Target sequence: MYKVVTSSRFKKDYKLCQKRRLPIEQLDQVIVRLARGENLEEKFKNHTLTGKYKGYEECHIQPDCLFVYEYRKDELFLYRTGTHSDLFN

Starting binder sequence: EVQLVESGGRLVRTGGSLRLSCAASGRTFIIHAVGWFRQAPGKEREVVAAIILKQNDPWHADFVKGRFTISRDNAKNTVYLQMNSLKPEDTAVYYCAASKFIFIEEDYMDYWGQGTQVTVSS

Co-folded model of the target and the binder:
């Protein structure tokens, strides 16, 4: 099981998602499964980002609820979460 | 409001075993993760083990892996730390902490117990 580590931006993002009543329960479940090293189902549309975010993975908790993370040695690093607008605009 | 009470800390010899208990009371339904932390004199507090309650999913730091085991008794709102093969470097005050989130880093912990002393003699 990987150690879950959060960025300071993720901590702010997570609290904002909670305030907006975005699907925190589903996000938590996905985080726990990734910490176990499990593969995600196809519906999460998991994919590797390119360009300046090369090395990060993107997961769709819901169509407009995104989660950005990276596996590191012995760690699961949580970078960002929120809507497309939150993360890319 | 949540209250955490640790118990079970005492003096043991190297190679011995000890089980710590963390009893939770109050609004325990808001707690998503419970962790054991320890602080030796002159050192920073460090996470030893943690469990995500909903998933019953344990995690252990590498320096205790194979020796310590975290577990819970949901019926009693109690989390345990079984400590085997104790070494003098395990001497510390052990704290139970709980988070309203699934994250086990110290700065996510919302509630802390008072601590229980574990001393391992050579």
């Amino acid at each position: 099981m990987y150690k879950v580590v959060t960025s300071s931006r993720f901590k702010k993002d997570y609290k904002l998602c909670q305030k907006r009543r975005l699907p925190i329960e589903q996000l938590d479940q996905v985080i726990v499964r990734l910490a176990r090293g499990e593969n995600l189902e196809e519906k999460f549309k998991n994919h590797t980002l390119t360009g300046k975010y090369k090395g990060y993975e993107e997961c769709h908790i819901q169509p407009d609820c995104l989660f950005v993370y990276e596996y590191r040695k012995d760690e699961l690093f949580l970078y960002r979460t929120g809507t497309h607008s939150d993360l890319f605009n | 409001e949540v209250q955490l009470v640790e118990s079970g800390g005492r003096l043991v010899r190297t190679g011995g075993s000890l089980r710590l208990s963390c009893a939770a009371s109050g609004r325990t339904f808001i707690i998503h993760a419970v962790g054991w932390f320890r602080q030796a004199p002159g050192k920073e507090r460090e996470v030893v083990a943690a469990i995500i309650l909903k998933q019953n999913d344990p995690w252990h730091a590498d320096f205790v892996k194979g020796r310590f085991t975290i577990s819970r008794d949901n019926a009693k709102n109690t989390v345990y730390l079984q400590m085997n093969s104790l070494k003098p470097e395990d001497t510390a005050v052990y704290y139970c902490a709980a988070s309203k989130f699934i994250f086990i880093e110290e700065d996510y912990m919302d509630y802390w117990g008072q601590g229980t002393q574990v001393t391992v003699s050579s």

The target is a bacterial mRNA interferase toxin of the RelE/StbE family, from a type II toxin-antitoxin system. The binder is a 122-residue nanobody, numbered sequentially rather than by an antibody scheme. All structures and outcomes here are computed predictions, not measurements, and real binding may differ.

The site on the target combines a strand near the N terminus (K3 to T6), a helix carrying F10, K11 and Y14, and a helical stretch from E25 to R36. The binder's CDR3 loop reaches the strand and both helices, while CDR2 lies near target M1, K3, V32 and R36. Each step makes one or two swaps in the template, meaning the best design so far.

## Step 1: F101L

Binder F101, in CDR3, rests against target Y14 and is swapped for leucine. The predicted affinity class for F101L is greatly improved. L101 meets the same tyrosine, so the contacts alone do not explain the gain, though a smaller, nonaromatic side chain may fit more comfortably. L101 enters the template.

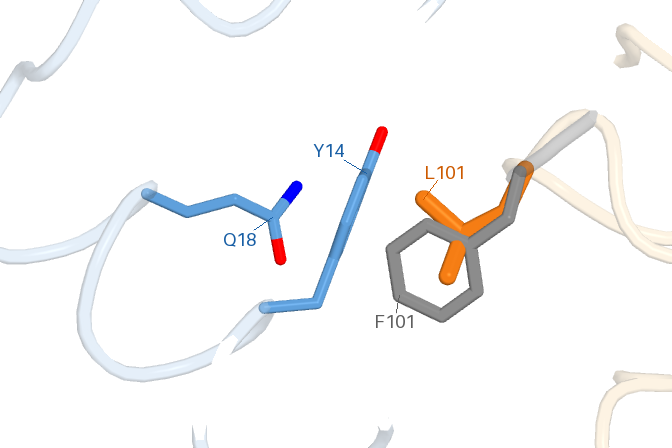
F101L is shown with the old side chain in gray, the new one in orange, and target Y14 and Q18 in blue. These views use one predicted model apiece and draw its polar contacts as dashes; the text counts only contacts that most of the models share.

## Step 2: F103A

Binder F103, in CDR3, nestles among target V4, T6, F10, Y14, I31 and L78. Per the model, F103A probably impairs recognition of the target severely. The variant cannot be placed reliably on the target. Cutting the ring back to a methyl group likely leaves this largely hydrophobic pocket empty. The template keeps F103.

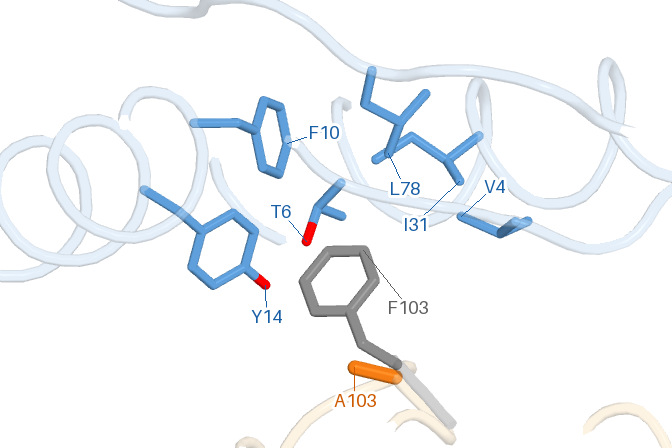
F103A is laid onto the template's pose, among target V4, T6, F10, Y14, I31 and L78.

## Step 3: L101T

Threonine replaces the CDR3 leucine that touches target Y14. Against the template, L101T is predicted to leave binding about unchanged. T101 still reaches Y14, suggesting that a small, partly polar side chain is enough here. Binder framework residue D62 also loses its closeness to the similarly charged target D74, without evident benefit. L101 stays.

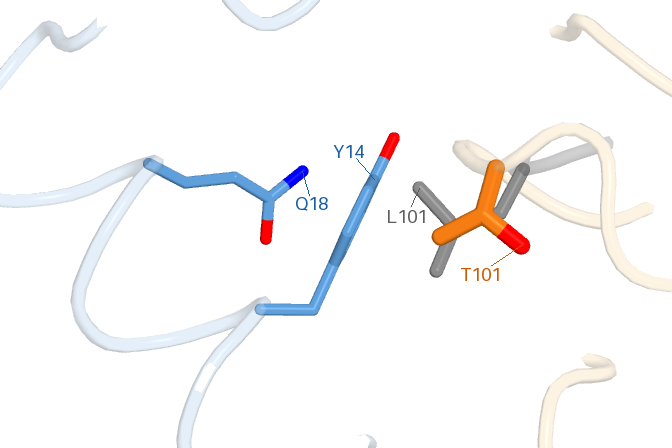
L101T is shown beside target Y14 and Q18.

## Step 4: I102R

Binder I102, in CDR3, lies against target D28 and I31. The I102R swap sharply decreases the binder's computed affinity, and no dependable bound arrangement emerges. Arginine could in principle pair with D28, but a long, charged side chain is probably a poor replacement for compact hydrophobic contact with I31. The template keeps I102.

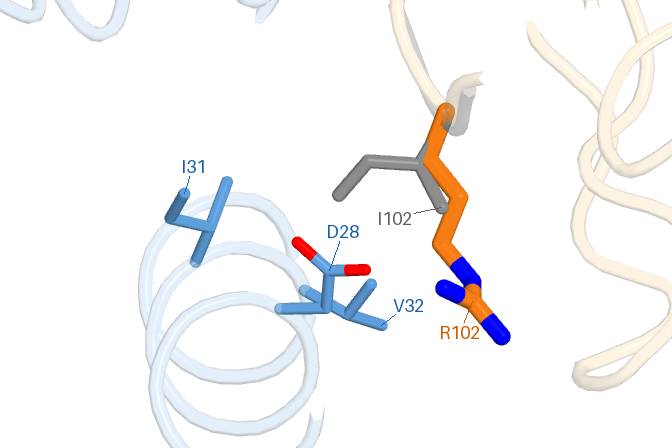
I102R is laid onto the template's pose, near target D28, I31 and V32.

## Step 5: F103D

Aspartate replaces the CDR3 ring that sits between the target's strand and helices, touching F10, Y14, I31 and their neighbors. The affinity prediction for F103D is a steep decline from the template, again with no trustworthy placement. Aspartate would underfill the pocket and bury a charge away from water. Together with the alanine result, this suggests a need for hydrophobic bulk, and F103 stays.

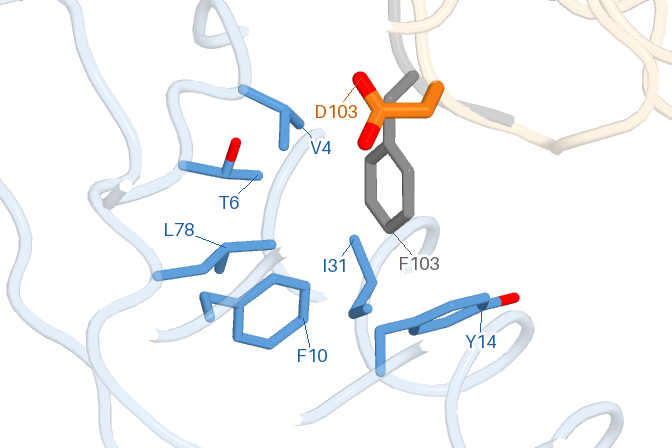
F103D is overlaid on the template's pose, with target V4, T6, F10, Y14, I31 and L78.

## Step 6: P58I and I102V

Binder P58, in CDR2, only grazes target M1, while binder I102 contacts target D28 and I31. Benchmarked against the template, the variant with P58I and I102V ranks far lower for predicted binding. Its position on the target is too uncertain to yield contacts. Removing proline may loosen CDR2, and valine may be too short to fill isoleucine's space, but the effects cannot be separated. Neither swap is kept.

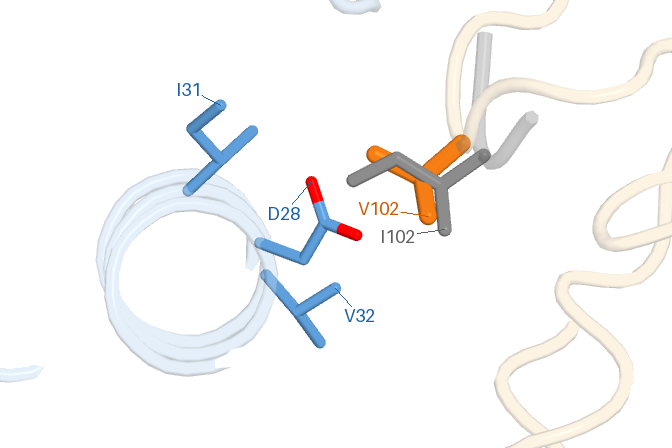
I102V is shown with target D28, I31 and V32.

## Step 7: H32K and D57L

Binder H32, in CDR1, has no consistent partner on the target. Binder D57, in CDR2, touches target M1 and forms a salt bridge with target R36. For H32K and D57L together, the modelled affinity is much improved.

Binder K32 now forms a salt bridge with target D28. L57 gives up the old charge pair but lies against target M1, V32 and R36, and binder Q55 gains a backbone hydrogen bond to R36. Arginine's long hydrocarbon stem can accommodate a nonpolar neighbor, which may help leucine here. The gain could come from either swap or both, and both enter the template.

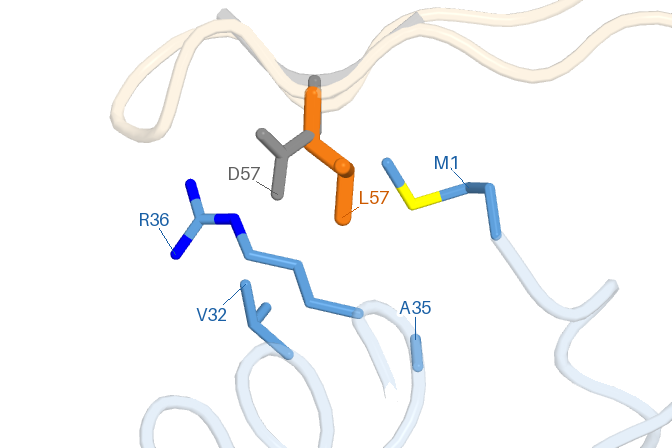
D57L is shown with target M1, V32, A35 and R36.

## Step 8: W59F and Y108H

Binder W59, in CDR2, leans on target K3. Binder Y108, in CDR3, lies against target T6 and K11 and hydrogen bonds to T6. Per the model, combining W59F and Y108H probably weakens recognition greatly.

F59 still touches K3. H108 keeps the hydrogen bond and the K11 contact, but no longer fits closely against T6. Both side chains shrink, so reduced surface coverage is a plausible cause, though neither swap can be blamed individually. The template retains W59 and Y108.

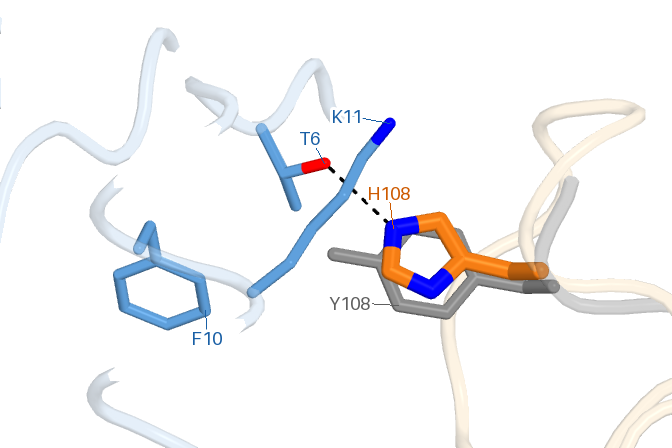
Y108H is shown with target T6, F10 and K11.

## Step 9: I104Y

Binder I104, in CDR3, makes only glancing contact with target K3 and V4. Against the template, I104Y is predicted to make a better binder. Y104 settles against both residues and hydrogen bonds to the backbone of V4, while binder I52 regains contact with target V32. Tyrosine probably suits this spot because a strand can offer both surface for a broad ring and backbone groups for hydrogen bonding. Y104 joins the template.

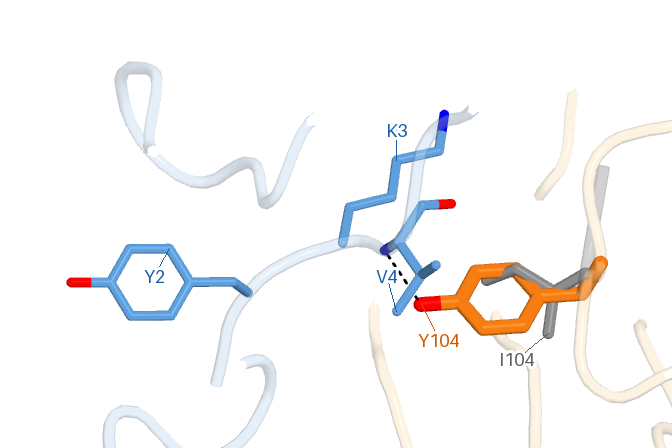
I104Y is shown beside target Y2, K3 and V4.

## Step 10: P58Y

Tyrosine replaces the CDR2 proline that brushes target M1. The P58Y swap does not appreciably alter the binder's expected affinity. Y58 likewise only skims M1. Elsewhere, binder N56 gains a backbone hydrogen bond to target R36, while binder L57 and F103 lose contact with target R36 and L78, respectively. Proline thus appears dispensable, which casts suspicion on I102V in step 6 without ruling out P58I. The template is unchanged.

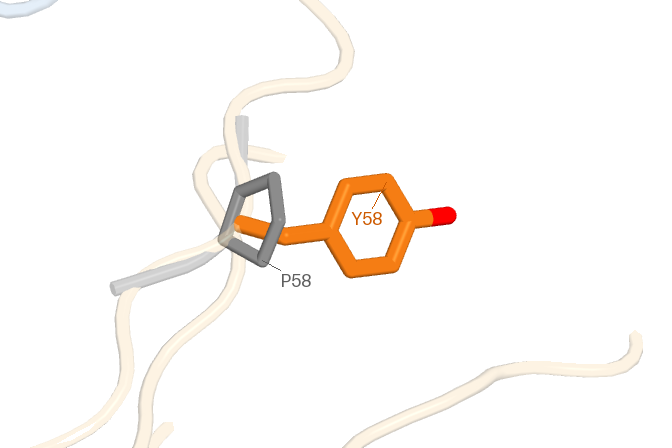
P58Y is shown with no target residue close enough to be drawn.

## Step 11: L57F

Binder L57, in CDR2, contacts target M1, V32 and R36. The affinity prediction for L57F shows no real departure from the template. F57 keeps V32 and R36 and trades M1 for target A35, so the ring seems to shift the contact without strengthening it. L57 stays.

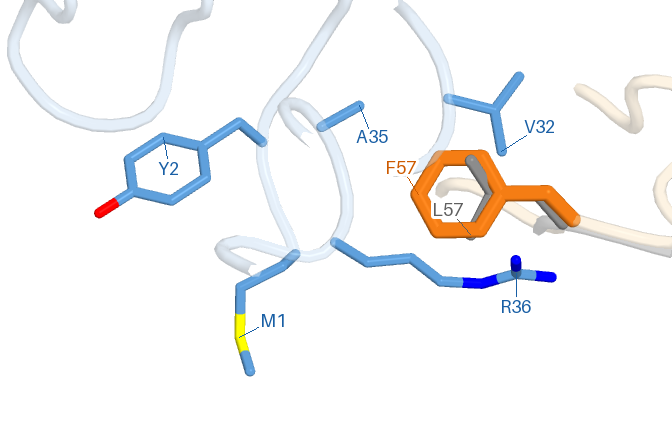
L57F is shown with target M1, Y2, V32, A35 and R36.

## Step 12: N56G and L101T

Binder N56, in CDR2, makes no lasting contact with the target, and binder L101 touches target Y14. Benchmarked against the template, the variant with N56G and L101T ranks about equally for predicted binding. G56 also has no regular partner, and T101 preserves the Y14 contact, as in step 3. Both swaps seem tolerated, but neither is carried forward.

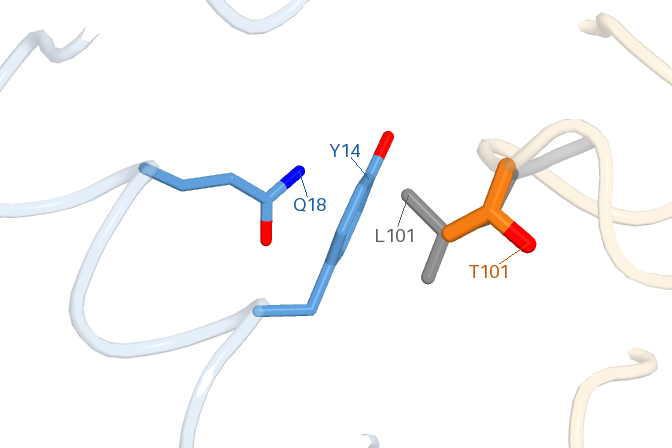
L101T is shown near target Y14 and Q18.

## Step 13: E105T

Binder E105, in CDR3, lies against target V5 and hydrogen bonds to target T6, including its backbone. The predicted affinity class for E105T is essentially unaltered. Yet T105 loses those interactions and only grazes target K3 and V4, and binder Y104 loses its K3 contact. The contacts do not explain this tolerance. Possibly the hydrogen bonds are worth little more than those the same groups can make with water. The template keeps E105.

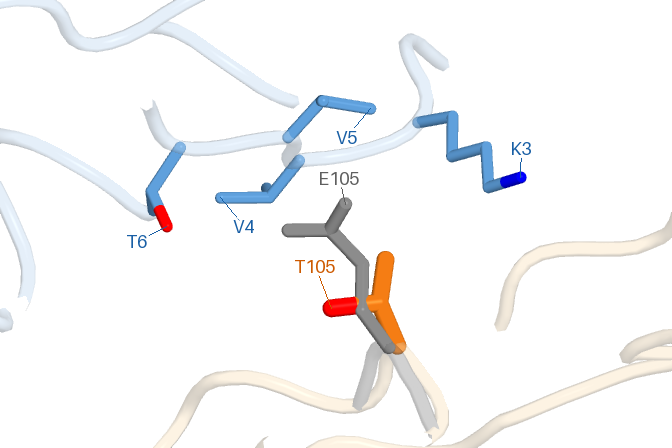
E105T is shown alongside target K3, V4, V5 and T6.

## Step 14: L57Y

Tyrosine replaces the CDR2 leucine that rests on target M1, V32 and R36. Per the model, L57Y probably leaves recognition about as it is. Y57 keeps those contacts, adds target A35, and hydrogen bonds to the backbones of target Y2 and A35. Binder N56 also gains a backbone hydrogen bond to R36. With leucine, phenylalanine and tyrosine all comparable, covering this patch may matter more than adding polar contacts. L57 remains.

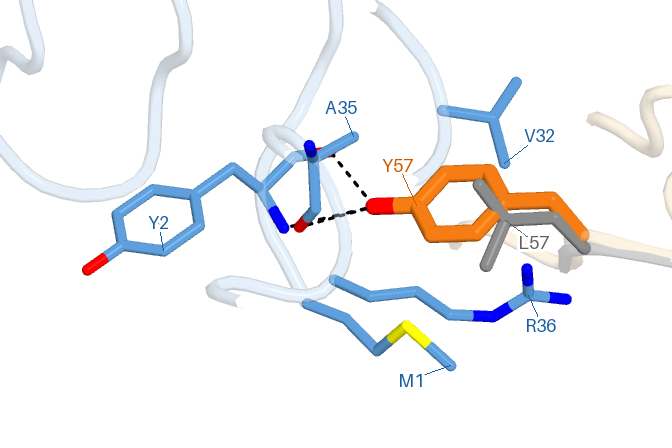
L57Y is shown among target M1, Y2, V32, A35 and R36.

## Step 15: K54H

Binder K54, in CDR2, forms a salt bridge with target E25. Against the template, K54H is predicted to give a roughly equivalent binder. H54 loses the bridge and finds no stable replacement. Water screens surface charge pairs, which may be why this one seems to add little. K54 is retained.

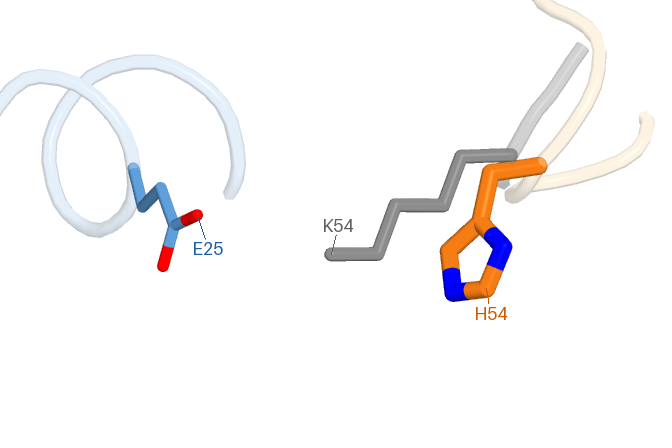
K54H is shown with target E25.

## Step 16: L101T

The CDR3 leucine beside target Y14 again becomes threonine, now as the only swap in a template carrying K32, L57 and Y104. The change leaves the binder's computed affinity about the same. T101 maintains the Y14 contact, supporting the idea that either of these modest side chains serves here. The template keeps L101.

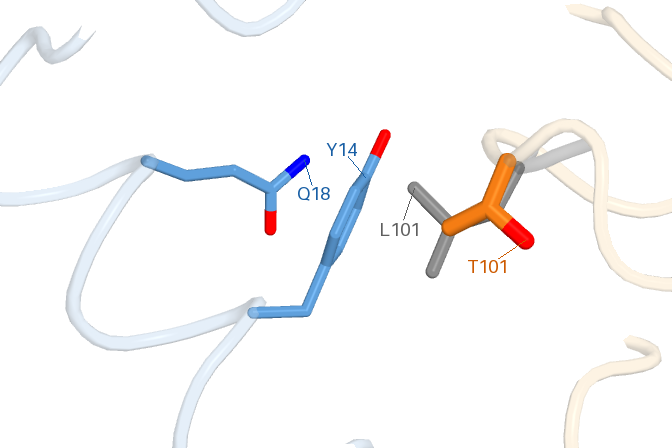
L101T is shown next to target Y14 and Q18.

## Step 17: I30S

Binder I30, in CDR1, has no persistent contact with the target. The affinity prediction for I30S is about level with the template. Serine does not engage the target either, so this position probably lies outside the working interface. The swap is not kept.

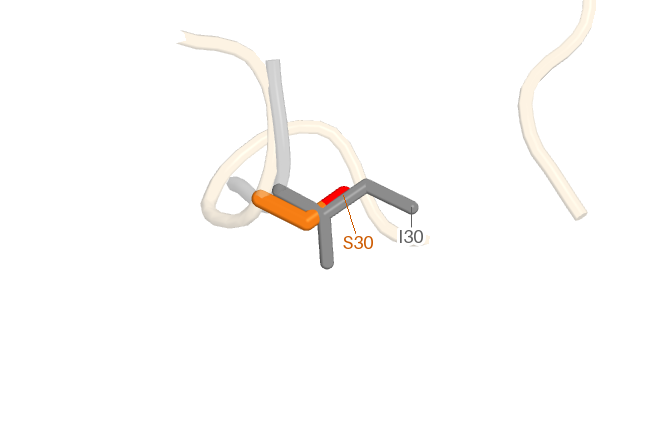
I30S is shown with no target residue near enough to be drawn.

## The resulting design

The best design overall is the template from step 9, carrying H32K, D57L, F101L and I104Y. It is predicted to bind far better than the start, and its interface is modelled with confidence.

Final binder sequence: EVQLVESGGRLVRTGGSLRLSCAASGRTFIIKAVGWFRQAPGKEREVVAAIILKQNLPWHADFVKGRFTISRDNAKNTVYLQMNSLKPEDTAVYYCAASKLIFYEEDYMDYWGQGTQVTVSS

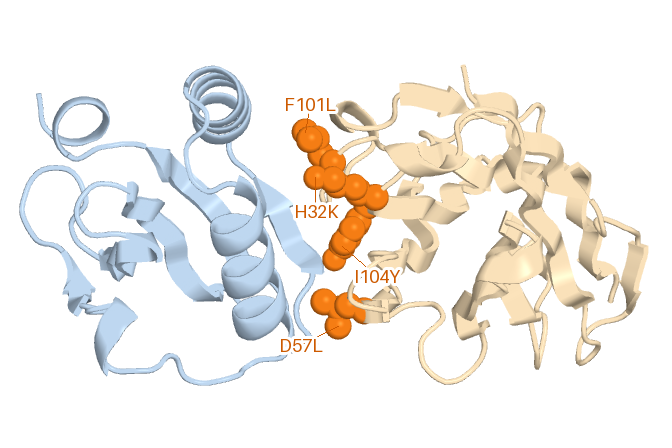
The whole final complex is shown with the target in pale blue, the binder in pale orange, and the side chains that differ from the start as orange spheres.

The predictions favor a hydrophobic center in CDR3, with F103 filling the pocket between the target's strand and helices and I102 against target D28 and I31. On either side, they prefer leucine or threonine to phenylalanine at binder position 101, and tyrosine to isoleucine at 104, along the target strand. They also favor lysine at binder position 32, facing target D28, together with leucine, phenylalanine or tyrosine at 57, although the separate contributions of these two positions are unknown.

Binder positions 30, 54, 56 and 105 tolerate the swaps tried, and 58 accepts tyrosine, so a contact gained or lost need not change predicted binding. What the predictions disfavor is a small or charged residue at 103, arginine at 102, P58I combined with I102V, and shrinking W59 and Y108 together.